# Ranking nanobody variants against a Bacteroidales thioredoxin

The target is thioredoxin from Bacteroidales.

Target sequence: MENLTDIIKGSQLTLVDFYATWCGPCKMMHPVLEQLKKELGDSIRVIKVDIDKNESTAMQMRIQSVPTLMLFQSGEMKWRQSGAMSLADLKATIAKYQ

Starting nanobody, numbered sequentially along the chain: QVQLVESGGALVQPGGSLRLSCAASGFTTAIGTERWYRQAPGKEREWVAGIRVSTGATSYEDSVEGRFTISRDDARNTVYLQMNSLKPEDTAVYYCAAFLLLDPSKVRLYWGQGTQVTVSS

Structure prediction before any mutation:
Amino acid sequence: MENLTDIIKGSQLTLVDFYATWCGPCKMMHPVLEQLKKELGDSIRVIKVDIDKNESTAMQMRIQSVPTLMLFQSGEMKWRQSGAMSLADLKATIAKYQ
Amino acid sequence: QVQLVESGGALVQPGGSLRLSCAASGFTTAIGTERWYRQAPGKEREWVAGIRVSTGATSYEDSVEGRFTISRDDARNTVYLQMNSLKPEDTAVYYCAAFLLLDPSKVRLYWGQGTQVTVSS
């Protein structure tokens, strides 16, 4: 995985999806995030982090459930939510920071 | 009510061995991953080892690999941590944790209360 600390420092709005391969609700987010990227293009960067391959990072970010979505810009966490969410709700959330 | 109960923590001498147990109860859903964490005095809690229940795949933090072994008894819903070649720096409260699907929208991590391991002469 790319170094998450370095990735989130950029000025581009970055959505991070913490997930696990065995997690049903996480799998439901896959098409949601694909459609989000199609609609928003280069205005958003989407990064996925497998918590089973990145255990120490998940602990440092205090991930206690999956999926957990975090929105970063310029090194700052703007928003965080646990649990699957609809594309409409995710777009509405992102619009607040564009 | 979900319960994770650790046991087996003790005072041991350097070079000694100890086996921790974590019995899980209070749920009917499948466990995704079980993990051991530890927290030494004055330090942040850190991940130690994990086991993916569906595959049996294990993983370890670098400082314990080769010395610690995580395993699981599916029939008893119990995970173990065999700790060998213990060092003073392994002194910590050890916590087990499990990811459980009890909410249709997310898989959540549940924690045990911890068991104290002390390695000193």

Every structure and every effect on binding described here comes from computational prediction, and none has been measured.

## CDR3 and the arginines of CDR1 and CDR2

The first variant makes two mutations in CDR3, L101I and L109H. With both in place, the binder is predicted to bind far worse than the starting design, our initial reference. In that design, binder Leu101 rests against target Pro25, while binder Leu109 lies against target Gln64 and shares a backbone hydrogen bond with it. The variant has no reliable placement on the target, and this comparison cannot separate the two mutations.

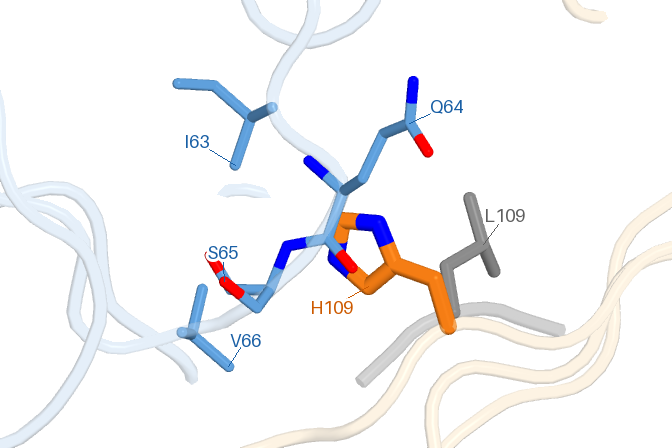
L109H overlaid on the reference pose, with the old side chain in gray, the new one in orange and target residues Ile63 to Val66 in blue. Each close-up shows one of several predicted models, with close polar atoms joined by dashes; some don't hold up in repeat predictions, and the text doesn't count them.

Pairing R35T in CDR1 with R52G in CDR2 is a large predicted loss for binding. Both binder arginines form salt bridges with target Asp52. Arg35 also hydrogen-bonds to the backbone of target Ile51, and Arg52 leans on target Trp22. No dependable pose emerges for the variant. Taking both positive partners away from the aspartate is a plausible cause, though either mutation could dominate.

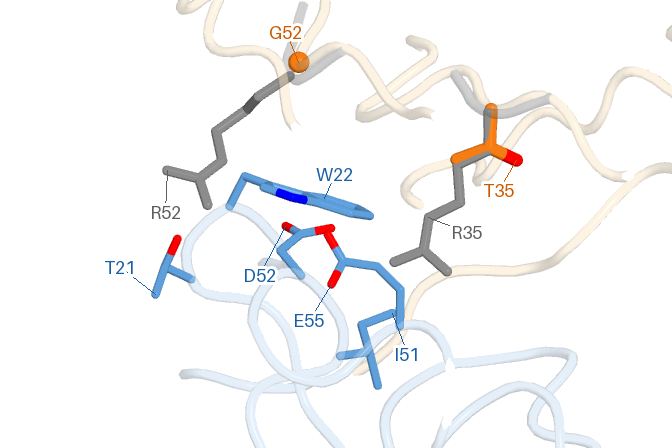
R35T and R52G overlaid on the reference pose, near target Trp22, Ile51, Asp52 and Glu55.

Introduced into CDR3, K106P is a predicted setback. Binder Lys106 sits against target Ser82 and Gly83 and hydrogen-bonds to Ser82. Proline keeps the packing and adds target Ser65, but gives up that bond. Among other shifts, binder Ser105 loses its backbone hydrogen bond with target Ala84, and binder Leu101 moves from target Pro25 to Trp22. Proline's ring restricts the backbone, which may pull this loop out of its preferred shape.

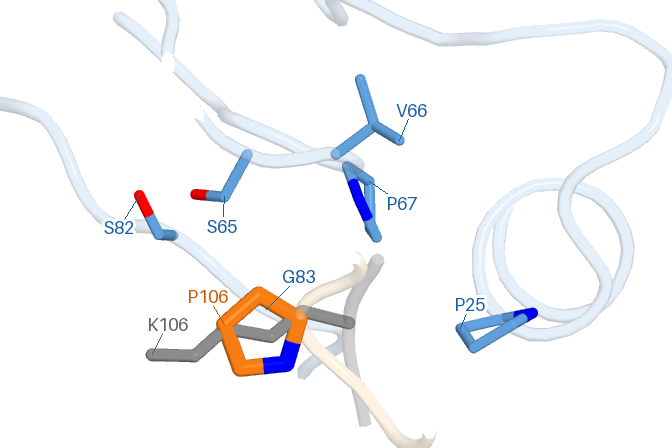
K106P beside target Ser65, Ser82 and Gly83.

With K106P and V107P together, the binder is expected to bind far worse, and its position on the target becomes uncertain. In the reference, binder Val107 nestles against target Trp22 and Cys23 and pairs its backbone with that of target Val66. Proline has no backbone NH to donate, so it may disrupt this pairing. The drop exceeds that of K106P alone, suggesting that the second proline adds damage.

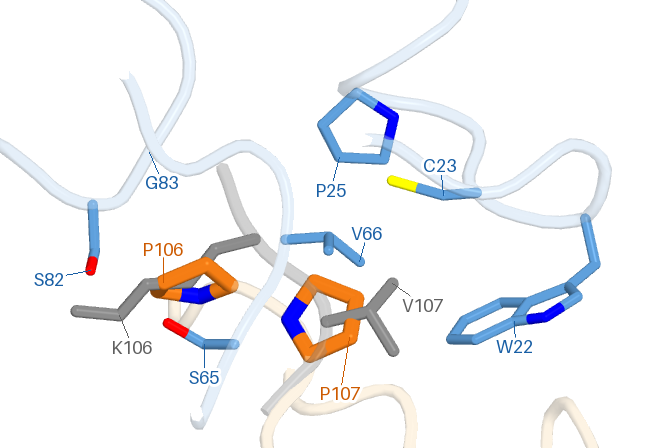
K106P and V107P with target Trp22, Cys23, Val66 and Ser82.

## Around the target's Asp52 and Glu55

T33K, in CDR1, makes little difference to predicted binding. Binder Thr33 touches target Trp22 and hydrogen-bonds to both Trp22 and Asp52. Lysine instead lies along target Asp52 and forms a salt bridge with Glu55. Binder Arg35 also gains a bridge to Glu55 but loses its bond to target Ile51, and binder Ser59 lets go of Glu55. These exchanges seem to cancel, so the starting design remains the reference.

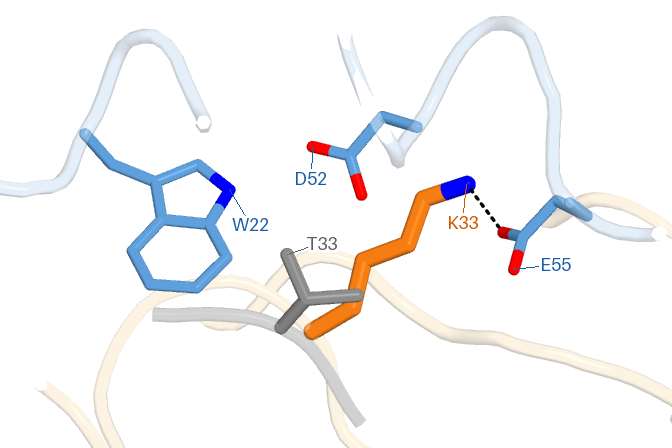
T33K with target Trp22, Asp52 and Glu55.

Made nearby in CDR1, R35E is a severe setback for modelled binding and leaves no trustworthy pose. It puts a negative charge where binder Arg35 pairs with target Asp52, with target Glu55 close by. Glutamate also cannot donate the arginine's hydrogen bond to the backbone of target Ile51. Repulsion on top of lost bonds is the likely explanation.

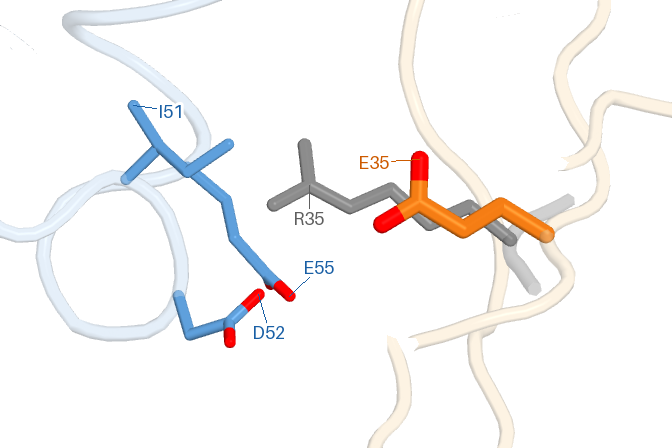
R35E with target Ile51, Asp52 and Glu55.

## CDR2 and the CDR3 backbone

With R52I in CDR2 and S105R in CDR3, the binder is predicted to bind better. Binder Ile52 gives up the arginine's salt bridge but fits against target Trp22 and Asp52, while binder Arg105 keeps the serine's backbone hydrogen bond with target Ala84. A compact hydrophobic side chain may suit the tryptophan's surroundings, although neither mutation can be credited alone. Both are carried forward in the new reference.

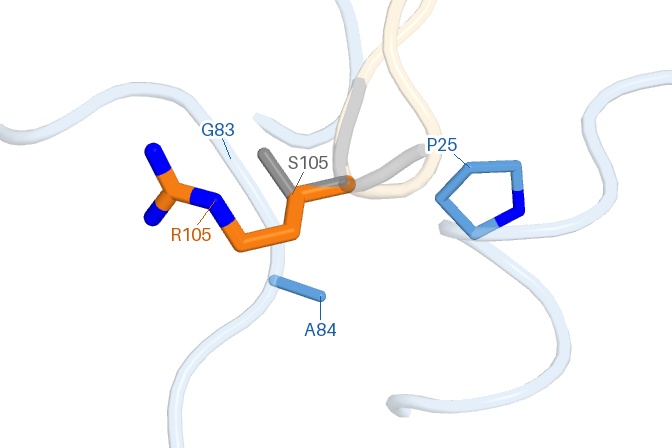
S105R near target Pro25, Gly83 and Ala84.

On its own, the CDR3 mutation L109H is a large loss for computed binding. Leucine here supplies both packing and a backbone hydrogen bond to target Gln64, and the histidine variant cannot be placed with confidence. Histidine could in principle make the same backbone bond, so its flat, polar ring is probably the poor fit. This mutation may also be enough to explain the first variant's result.

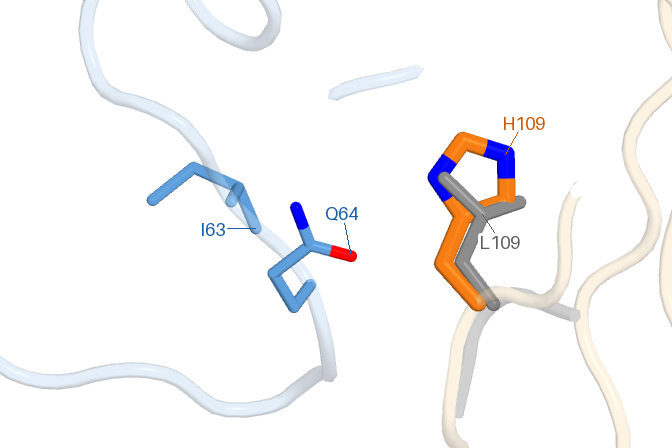
L109H beside target Ile63 and Gln64.

## The loops around the target's Trp22

Introduced into CDR1, G32R is a large predicted improvement. Binder Gly32 only grazes target Trp22, whereas arginine settles against it, plausibly because a long side chain with a flat, positive tip suits an aromatic ring. Elsewhere, binder Arg35 trades its bond to target Ile51 for a salt bridge with Glu55, and binder Arg108 meets target Ser65. Binder Ile52 loses its contact with target Asp52, and binder Ser59 its bond to Glu55. This variant becomes the reference.

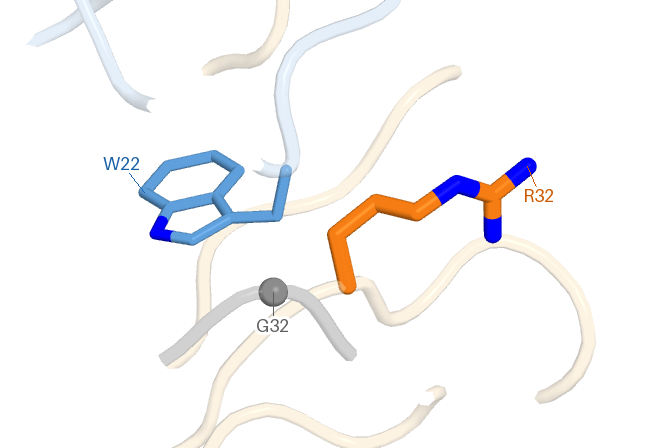
G32R with target Trp22.

With R32P in CDR1 and R105W in CDR3, the binder is expected to bind far worse. Binder Pro32 still touches target Trp22, and binder Trp105 retains the backbone bond to target Ala84, losing only the arginine's packing there. Such modest contact changes do not explain so large a drop. The removal of two positive charges or a stiffer CDR1 could contribute.

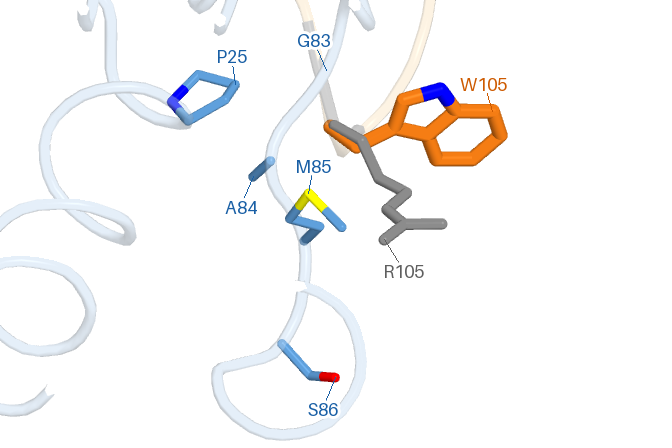
R105W near target Pro25 and the stretch from Gly83 to Ser86.

I52Y, in CDR2, is a loss for predicted binding. Tyrosine preserves the isoleucine's contact with target Trp22 and adds both packing and a hydrogen bond to target Asp52, so the contacts alone would suggest the opposite. The larger ring may be harder to accommodate. Whatever the cause, an extra hydrogen bond does not guarantee a better design, and Ile52 stays.

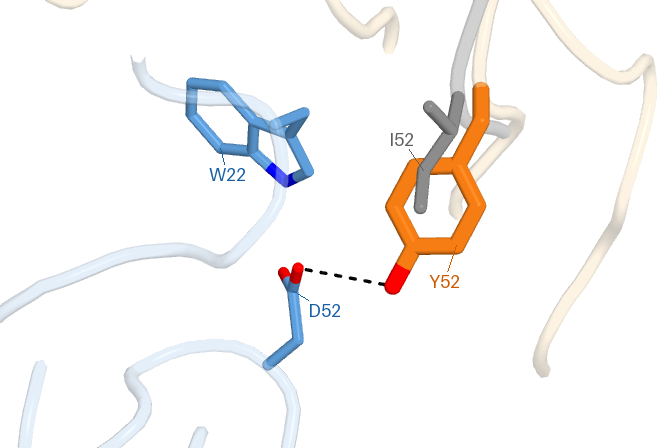
I52Y with target Trp22 and Asp52.

Introduced together, T33F in CDR1 and K106S in CDR3 are a major predicted setback. Binder Phe33 still meets target Trp22, but binder Ser106 merely brushes the target, losing the lysine's hold on target Ser82 and Gly83. The whole binder shifts: its Arg32 leaves Trp22 as its Arg35 moves in, and its framework Tyr37 swaps target Met59 for Asp52. Added bulk in one loop, lost support in the other, or both could drive the movement.

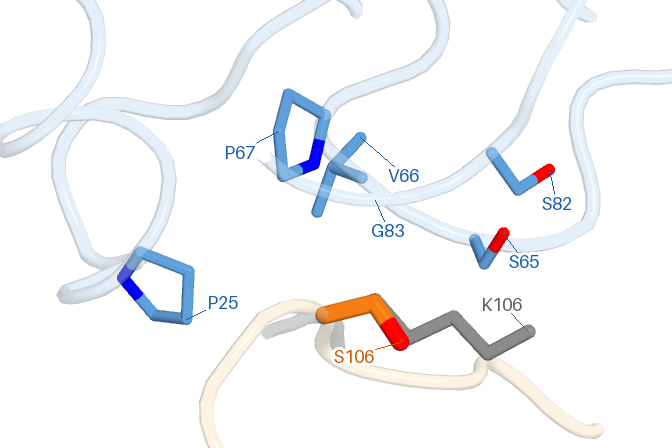
K106S with target Pro25, Val66, Pro67, Ser82 and Gly83.

With T33L in CDR1 and V107Y in CDR3, modelled binding is far worse. Binder Leu33 makes no lasting contact where threonine touches target Trp22. Binder Tyr107 keeps the valine's contacts with target Trp22, Cys23 and Pro25, along with the backbone bond to Val66. However, binder Ile52 comes away from Trp22, and binder Phe99 and Arg108 from target Ser65. Either larger side chain might be pushing its neighbors out of place.

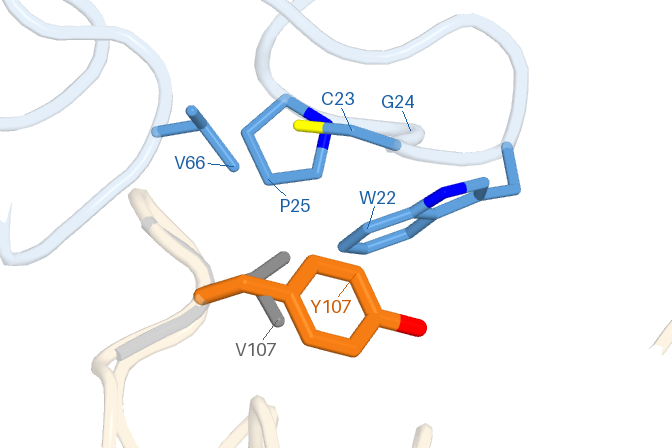
V107Y with target Trp22, Cys23, Pro25 and Val66.

The CDR3 mutation F99L is a large predicted loss. In the reference, binder Phe99 spans target Trp22, Ile51 and Ser65, which lie on separate loops. With leucine, no convincing pose is found. Since leucine is also hydrophobic, the reach and flat shape of the aromatic ring probably matter here.

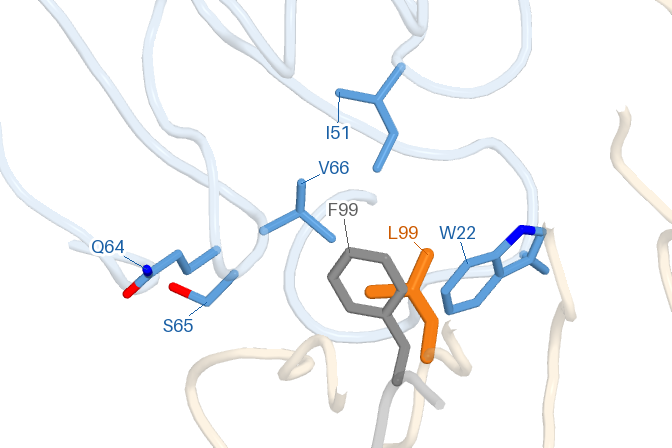
F99L among target Trp22, Ile51 and Ser65.

Introduced into CDR1, T33A is an improvement for computed binding. Alanine touches target Trp22 just as threonine does in the reference. Binder Arg35 regains its hydrogen bond to the backbone of target Ile51, and binder Lys106 picks up target Ser65 as binder Phe99 releases it. Thr33 no longer makes the hydrogen bonds seen in the starting design, so trimming it may cost little and let its neighbors settle. T33A joins the reference.

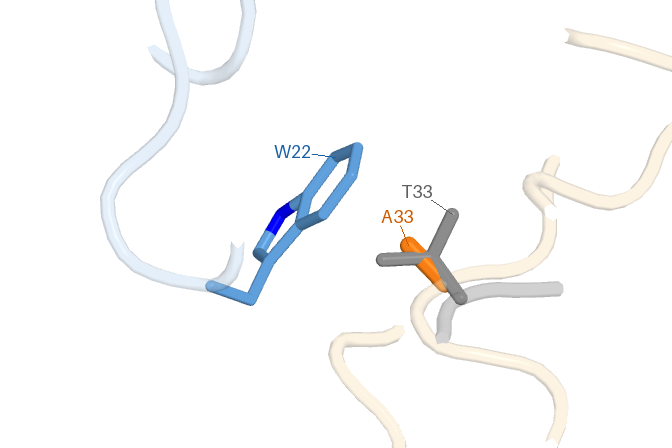
T33A with target Trp22.

## CDR3 beside the target's Ser82 and Gly83

With K106T in CDR3, the binder is predicted to bind about the same. Binder Lys106 lies against target Ser65, Ser82 and Gly83, while threonine reaches only Gly83. Binder Arg108 also loses Ser65, but binder Arg105 gains packing with target Ala84, and binder Val107 with target Pro25. The neighbors appear to compensate, and the reference keeps its lysine.

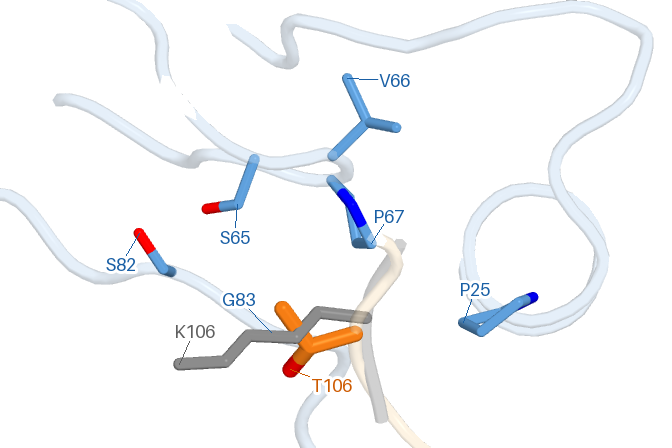
K106T with target Pro25, Ser65, Ser82 and Gly83.

## The whole interface

The best design overall carries G32R, T33A, R52I and S105R. It is predicted to bind far better than the starting nanobody, and its interface is modelled with confidence.

Final sequence: QVQLVESGGALVQPGGSLRLSCAASGFTTAIRAERWYRQAPGKEREWVAGIIVSTGATSYEDSVEGRFTISRDDARNTVYLQMNSLKPEDTAVYYCAAFLLLDPRKVRLYWGQGTQVTVSS

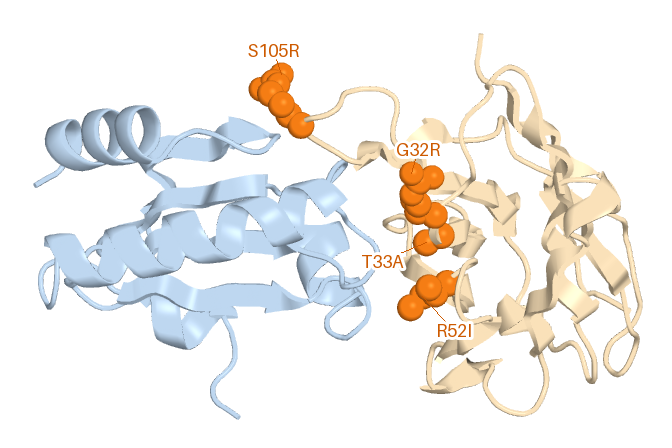
The final complex, with the target in pale blue, the binder in pale orange and the side chains that differ from the start as orange spheres.

The predictions favor a binder that surrounds target Trp22 with well-fitted side chains: arginine at position 32, a small alanine at 33, isoleucine over tyrosine at 52, an aromatic ring at 99 and valine at 107. Arg32 gives the clearest single gain. Next to this cluster, the target's acidic Asp52 and Glu55 favor a positive hydrogen-bond donor at binder position 35.

They also favor a CDR3 whose backbone bonds to target Ala84, Val66 and Gln64 through binder positions 105, 107 and 109, with leucine at 109. Position 106 accepts lysine or threonine. The preference for Arg105 and Val107 is less certain, since neither position is changed alone, and the framework contacts with target Glu55 and Met59 are untested.

The clearest things to avoid, according to the predictions, are a negative charge at binder position 35, trading the ring at 99 for leucine, histidine at 109 and proline in the stretch at 106 and 107. Bulky hydrophobic residues at 33 also look risky, though they appear only alongside other mutations.